Reading mutations in a minibinder against a YHS domain protein

A tyrosine in a loop, lying beside two binder phenylalanines and a methionine, is the landmark of this site on a YHS domain-containing protein from Stappiaceae. All structures and binding effects here are a prediction model's estimates, and none has been measured.

Target: MNIGRKFAVAAAFAIALMGQASADEVLYGKTLVNTLYSDEGVAIRGYDPVAYFTEGKPVKGSKEHHFDYKGATWVFASAHNRDLFAAHPEKYEPAYGGYCAFGAGNGYLVKTEPEAFTIVDGKLYLNYNVDVSKKFNADLHGRIALAEKNWPELKAKVSH

Starting binder, 64 residues in three helices: SDEGLSPSERKRRKREREARDFKRFVHPENATHPGDLARLRAFHEMLFGDEIDFEALLAEVLAQ

Folding the sequences together gives this model.
Amino acid sequence: MNIGRKFAVAAAFAIALMGQASADEVLYGKTLVNTLYSDEGVAIRGYDPVAYFTEGKPVKGSKEHHFDYKGATWVFASAHNRDLFAAHPEKYEPAYGGYCAFGAGNGYLVKTEPEAFTIVDGKLYLNYNVDVSKKFNADLHGRIALAEKNWPELKAKVSH
Amino acid sequence: SDEGLSPSERKRRKREREARDFKRFVHPENATHPGDLARLRAFHEMLFGDEIDFEALLAEVLAQ
């Protein structure tokens, strides 16, 4: 039913009925349709996951160089990077579907920003923004341990 | 971009983006369930720490 309308509805009311797309983008992926952070079907805002490793910085990909993987389209700055990803997707894909690693450790899934990245032990971690990335890095292995513990349950909640 | 903005203007813009993201994370249904409320508090704490009161911001968002 429609108690979920966003305007002027009484605070904290029960299940209202406009579980609308914009509010649903950040609810524990109940309405997010895959285990990857994507926007309009494009993973991680269209940034090249391989380039993080080879260039050490966010590099925007191009639809000319794409690969469909785990229900989203991944794009790359070059055909070479696309081919590297296609051959070894688990090597280059970000942890936790590209959702915020700090957030995953706290039990929620939210978007990430391309500049907010850390590579540790051969794995790419993305975070909500640079400030959150700094918090993540200040207790890196502790935060990773929390995210690893939570991820199976979080993944199950967003999967379909 | 924020490149030409003063430090205080950059902080204001950042807070506006964070408030927007918090608002998009709030849903009337998740403000009433204990587990979902705890996740809202954790997200609020990540964004604002102690600078902004959680209950006041949540009430303001839900009133819109």

That tyrosine is the target's Y108. Each mutant is made from and compared with the parent, the best design so far.

Binder H27, in helix 1, rests against target G19. Would H27Y make the binder better? Probably not; it looks far worse, and no reliable binding pose emerges. The larger ring may not fit so close to the target's backbone.

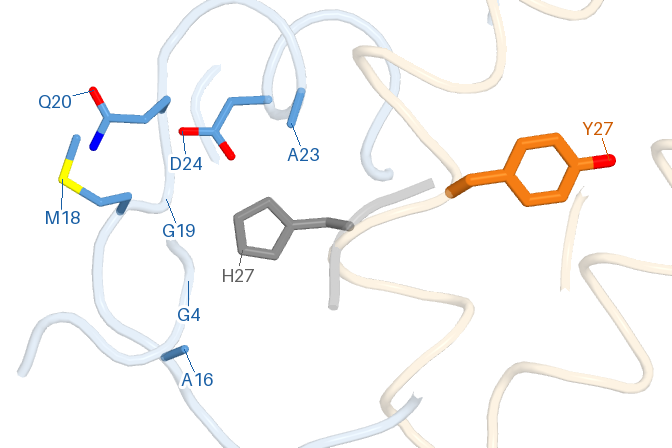
H27Y near target M18, G19 and Q20, with the old side chain gray, the new one orange and target residues blue. Only one of the repeated predictions is pictured each time, with dashes for its possible hydrogen bonds; the text goes by what most predictions agree on, which may be fewer bonds.

Binder F43, in helix 2, lies against target Y108 and V110. Is binding preserved in the F43W mutant? No, it is predicted to fall sharply, and the placement becomes uncertain. Tryptophan keeps the aromatic character but is probably too bulky here.

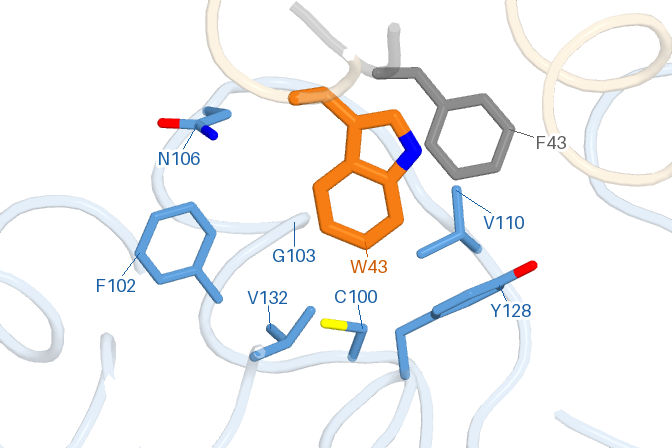
F43W with target F102, V110 and Y128.

Binder R39, in helix 2, touches target G107 and sits near the similarly charged K157. If we swap in R39F, does the binder hold on any differently? Yes, it is expected to lose much of its hold, with no dependable pose. The charge repulsion goes, but a rigid, nonpolar ring may suit this loop's exposed backbone poorly.

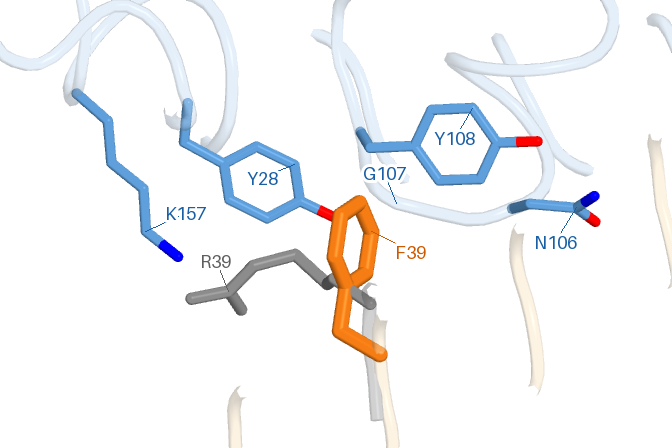
R39F with target G107, Y108 and K157.

Binder F25, in helix 1, covers target V26, Y108 and V110. Would F25E improve the binder? Probably not; it looks much worse and finds no convincing position. Burying a carboxylate against these largely nonpolar side chains is likely costly.

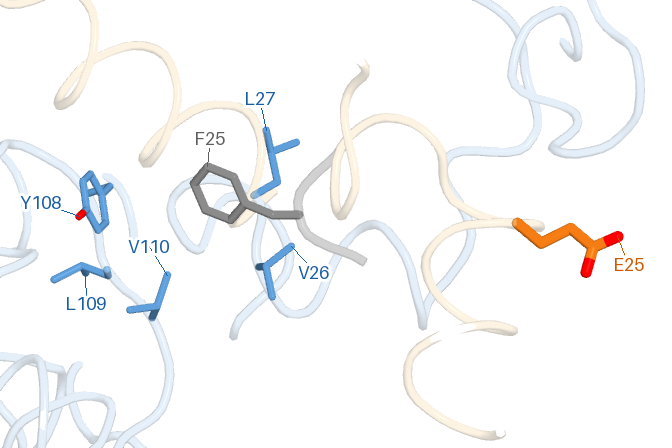
F25E with target V26, Y108 and V110.

Binder L62, in helix 3, contacts target A11. Is binding preserved with L62F? No, the prediction is a large drop, with the complex poorly defined. The ring might crowd the target or the binder's own helices.

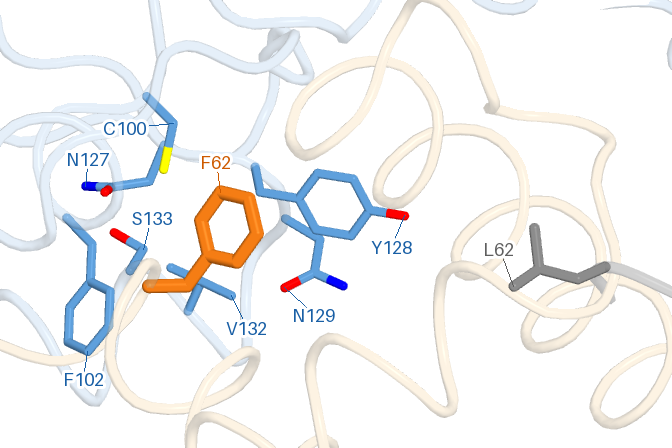
L62F with target F102, Y128 and V132.

Binder E45, in helix 2, only grazes target K135. Does E45L change the binder's hold? Yes, the modelled hold is far weaker, and no pose is trustworthy. So light a contact hardly explains this, though a negative charge near the lysine may help.

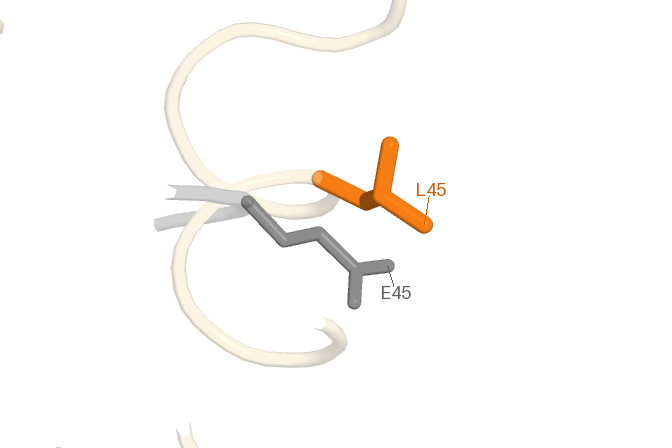
E45L, with no target residue close enough to draw.

Would F25M, at the binder's contact with target V26, Y108 and V110, make a better design? Probably not; it looks far worse, again without a settled pose. Since both glutamate and the hydrophobic methionine fall short, the patch seems to need the broad, flat ring.

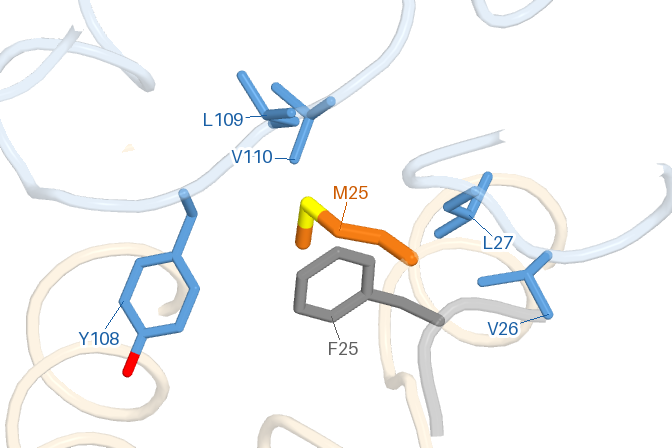
F25M with target V26, Y108 and V110.

Binder A42, in helix 2, nestles against target N106. Does binding survive A42S? No, it is predicted to be greatly reduced, with the docking left in doubt. Serine favors helices less than alanine does, and its hydroxyl may lack a partner.

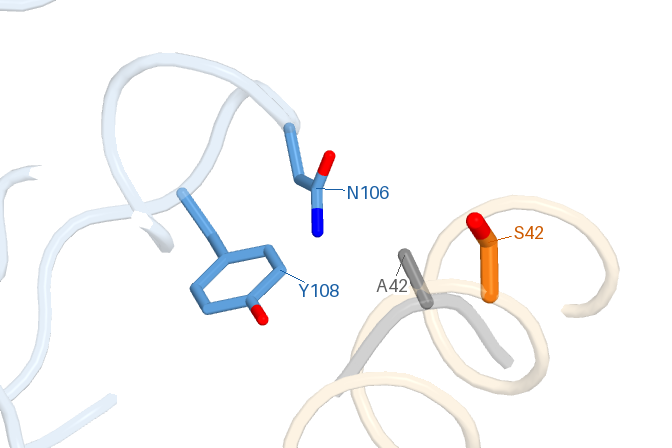
A42S with target N106 and Y108.

Binder T32, in helix 1, brushes target A12. If we swap in T32P, is the hold any different? Yes, it is computed to be plainly weaker, and the pose is unreliable. Proline may disturb the local backbone.

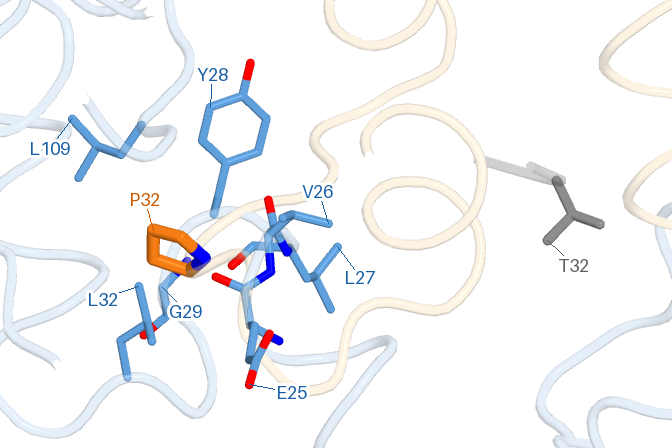
T32P with target L27, Y28 and G29.

Binder E29, in helix 1, has no lasting contact with the target. Would E29M help? Probably not; it looks far worse and cannot be placed with confidence. The contacts offer no explanation. The starting pose may simply be fragile, which is reason to read the preceding losses cautiously.

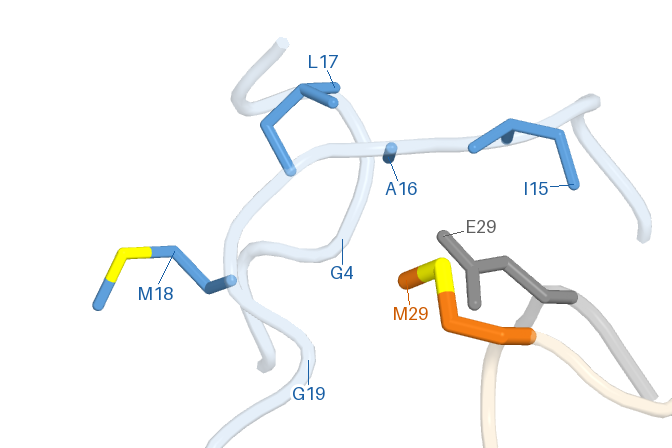
E29M with target A16, L17 and M18.

Binder R24, in helix 1, forms a salt bridge with target E25 and leans on target V26. Is binding preserved in R24A? Preserved and improved, by prediction. The binder shifts, and the alanine just skims target Y28. Shedding a long side chain may allow a better seating that outweighs the salt bridge. R24A becomes the parent.

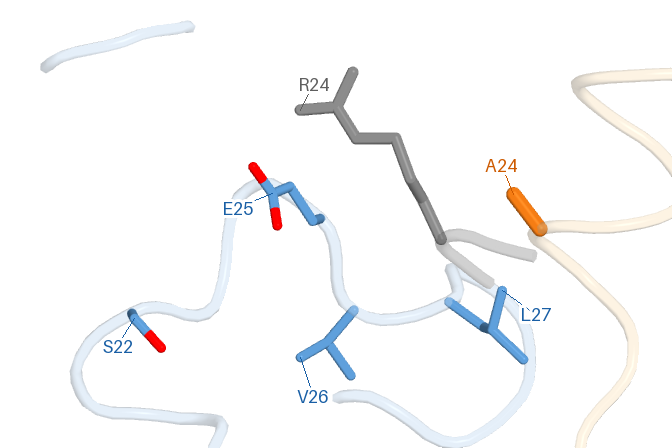
R24A with target E25, V26 and L27.

Binder A19, in helix 1, makes no consistent target contact. If we add A19L, does the binder hold on differently? Yes, it is predicted to hold on better. The leucine also stays clear of the target, but the pose moves and binder R39 gains a hydrogen bond to the backbone of target G107. The benefit is presumably indirect. The parent is now R24A+A19L.

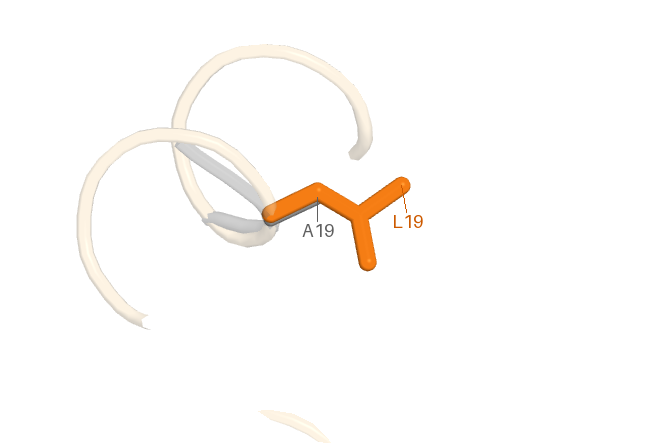
A19L, with no target residue close enough to draw.

In this parent, binder A24 has no regular contact with the target. Would A24F make the binder better? Probably not; it looks far worse, with no credible pose. Alanine outdoes both arginine and phenylalanine, suggesting that this position needs to stay small.

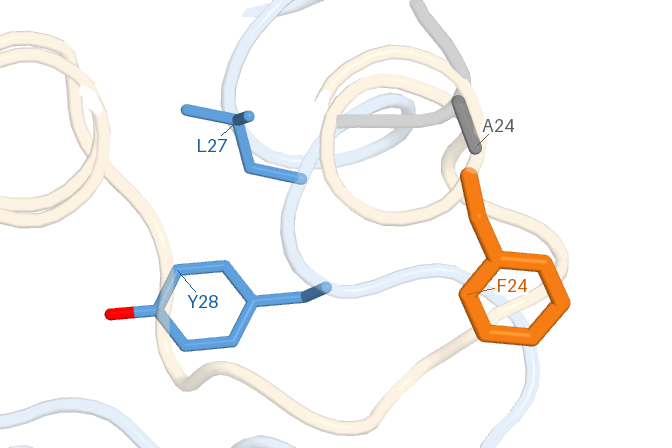
A24F with target L27 and Y28.

Binder P28, in helix 1, starts out against target F13 but has no steady partner in the current parent. Is binding preserved with P28Q? Yes, and it is expected to improve. The glutamine lightly touches target L27 and Y28, and the binder repositions. Binder A24 now meets target A23, and binder E18 hydrogen-bonds to target N129, though close to the negative D131. Binder R39 leaves target G107 and K157. Removing proline may relax the helix into this arrangement. The parent becomes R24A+A19L+P28Q.

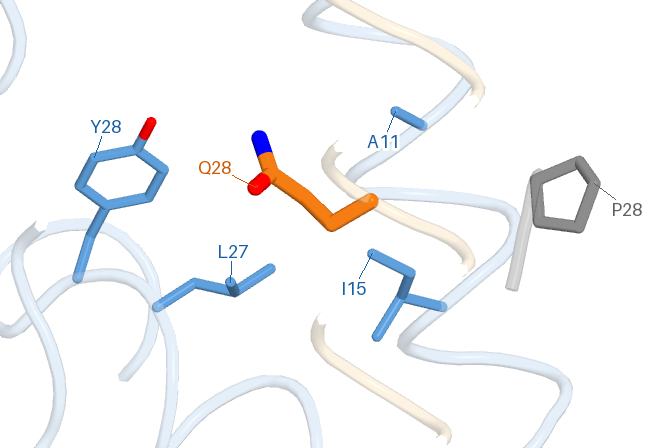
P28Q with target L27 and Y28.

Binder R39 now lies along target Y108. If we swap in R39S, does the hold change? Yes, the modelled binder loses much of it. Serine scarcely reaches the tyrosine, the pose shifts, and binder A24 parts from target A23. The short side chain probably cannot replace arginine's packing.

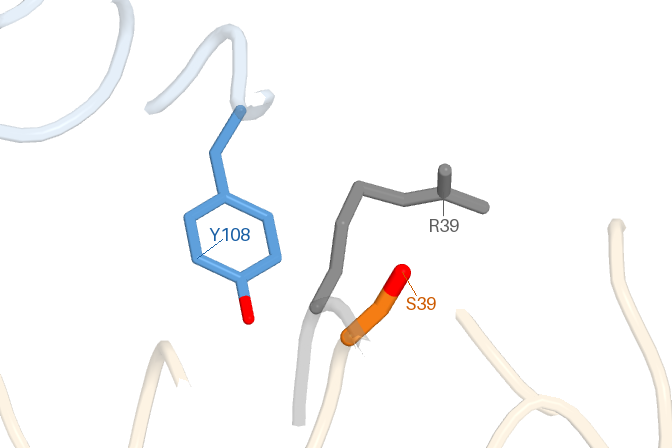
R39S with target Y108.

Binder V61, in helix 3, makes no persistent target contact. Would V61I be an improvement? Probably not; it looks unchanged. Isoleucine stays off the target too, as seems reasonable for so conservative a mutation. Elsewhere, binder R17 pairs with target E113 and binder E18 meets target Y128, without evident benefit. The parent stays.

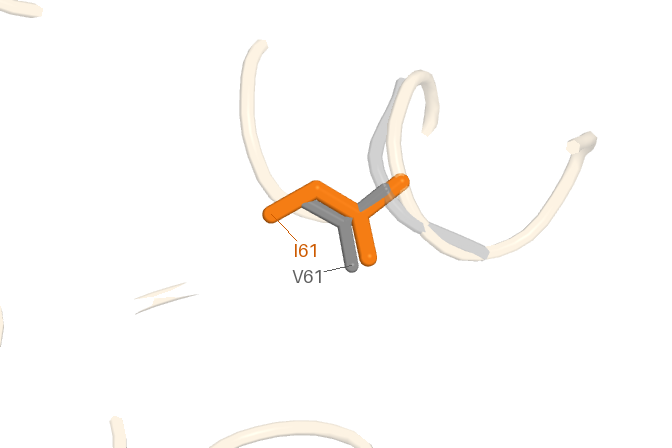
V61I, with no target residue close enough to draw.

Binder A56, also in helix 3, has no stable target contact. Is binding preserved in A56E? Yes, essentially preserved in the prediction. The pose moves, but the glutamate finds no partner and likely faces solvent. It is not carried forward.

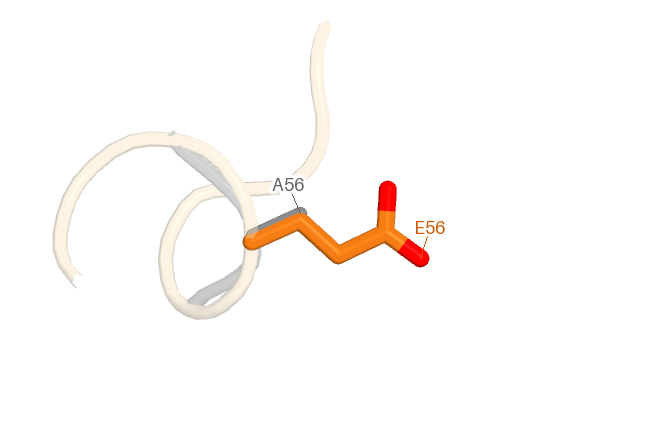
A56E, with no target residue close enough to draw.

Binder E45 now makes a backbone hydrogen bond to target K135. Does E45P alter the binder's hold? Yes, the computed hold is far poorer, and no clear pose remains. Proline probably distorts helix 2 at this contact, although the earlier loss with leucine suggests that glutamate itself also matters.

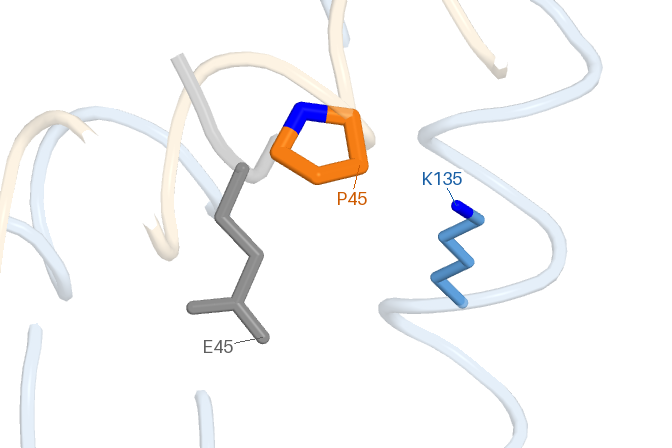
E45P with target K135.

Would R39K, at the binder's contact with target Y108, make it better? Probably not; it looks about the same. The pose shifts, and lysine hydrogen-bonds to the backbone of target G107, near target K157. Set against phenylalanine and serine, this suggests that a long, flexible, positive side chain suits the position. The parent keeps arginine.

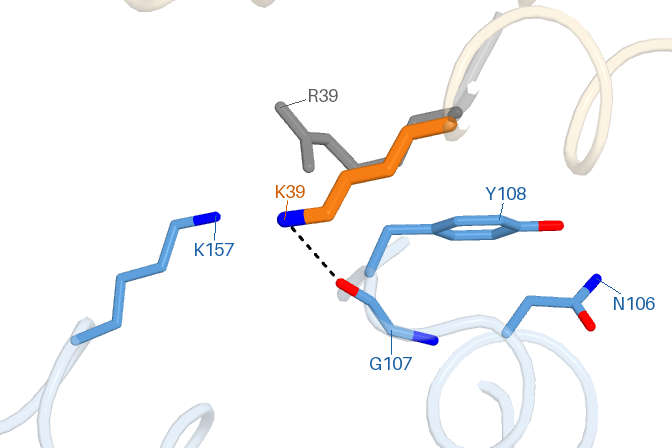
R39K with target G107, Y108 and K157.

The best design is A19L+R24A+P28Q, predicted to bind far better than the start and with a confidently modelled interface.

Final binder: SDEGLSPSERKRRKRERELRDFKAFVHQENATHPGDLARLRAFHEMLFGDEIDFEALLAEVLAQ

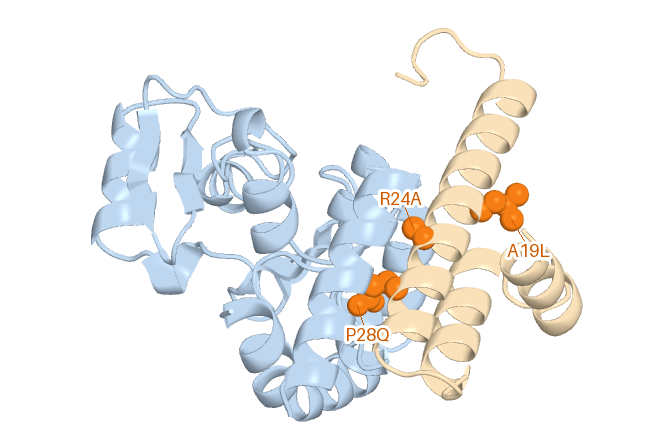
The final complex, with the target pale blue, the binder pale orange and side chains that differ from the start as orange spheres.

For this target, the predictions favor phenylalanines at binder positions 25 and 43, covering target Y108 and V110, with alanine at 42 against target N106. They favor arginine or lysine at 39 and glutamate at 45. Binder M46 fits among target F102, Y108, Y128 and V132, and binder L47 meets Y128. Binder K14 and D21 form salt bridges with target D131 and K111, respectively. These last four binder positions are never mutated, so their importance is inferred from contacts alone.

The predicted gains all come from helix 1: a small residue at 24, glutamine in place of proline at 28, and leucine at 19, away from the interface. The predictions argue against larger rings at 27, 43 and 62, a ring at 24 or 39, losing the ring at 25, serine at 39 or 42, proline at 32, and replacing the glutamate at 29 with methionine or the one at 45 with leucine or proline.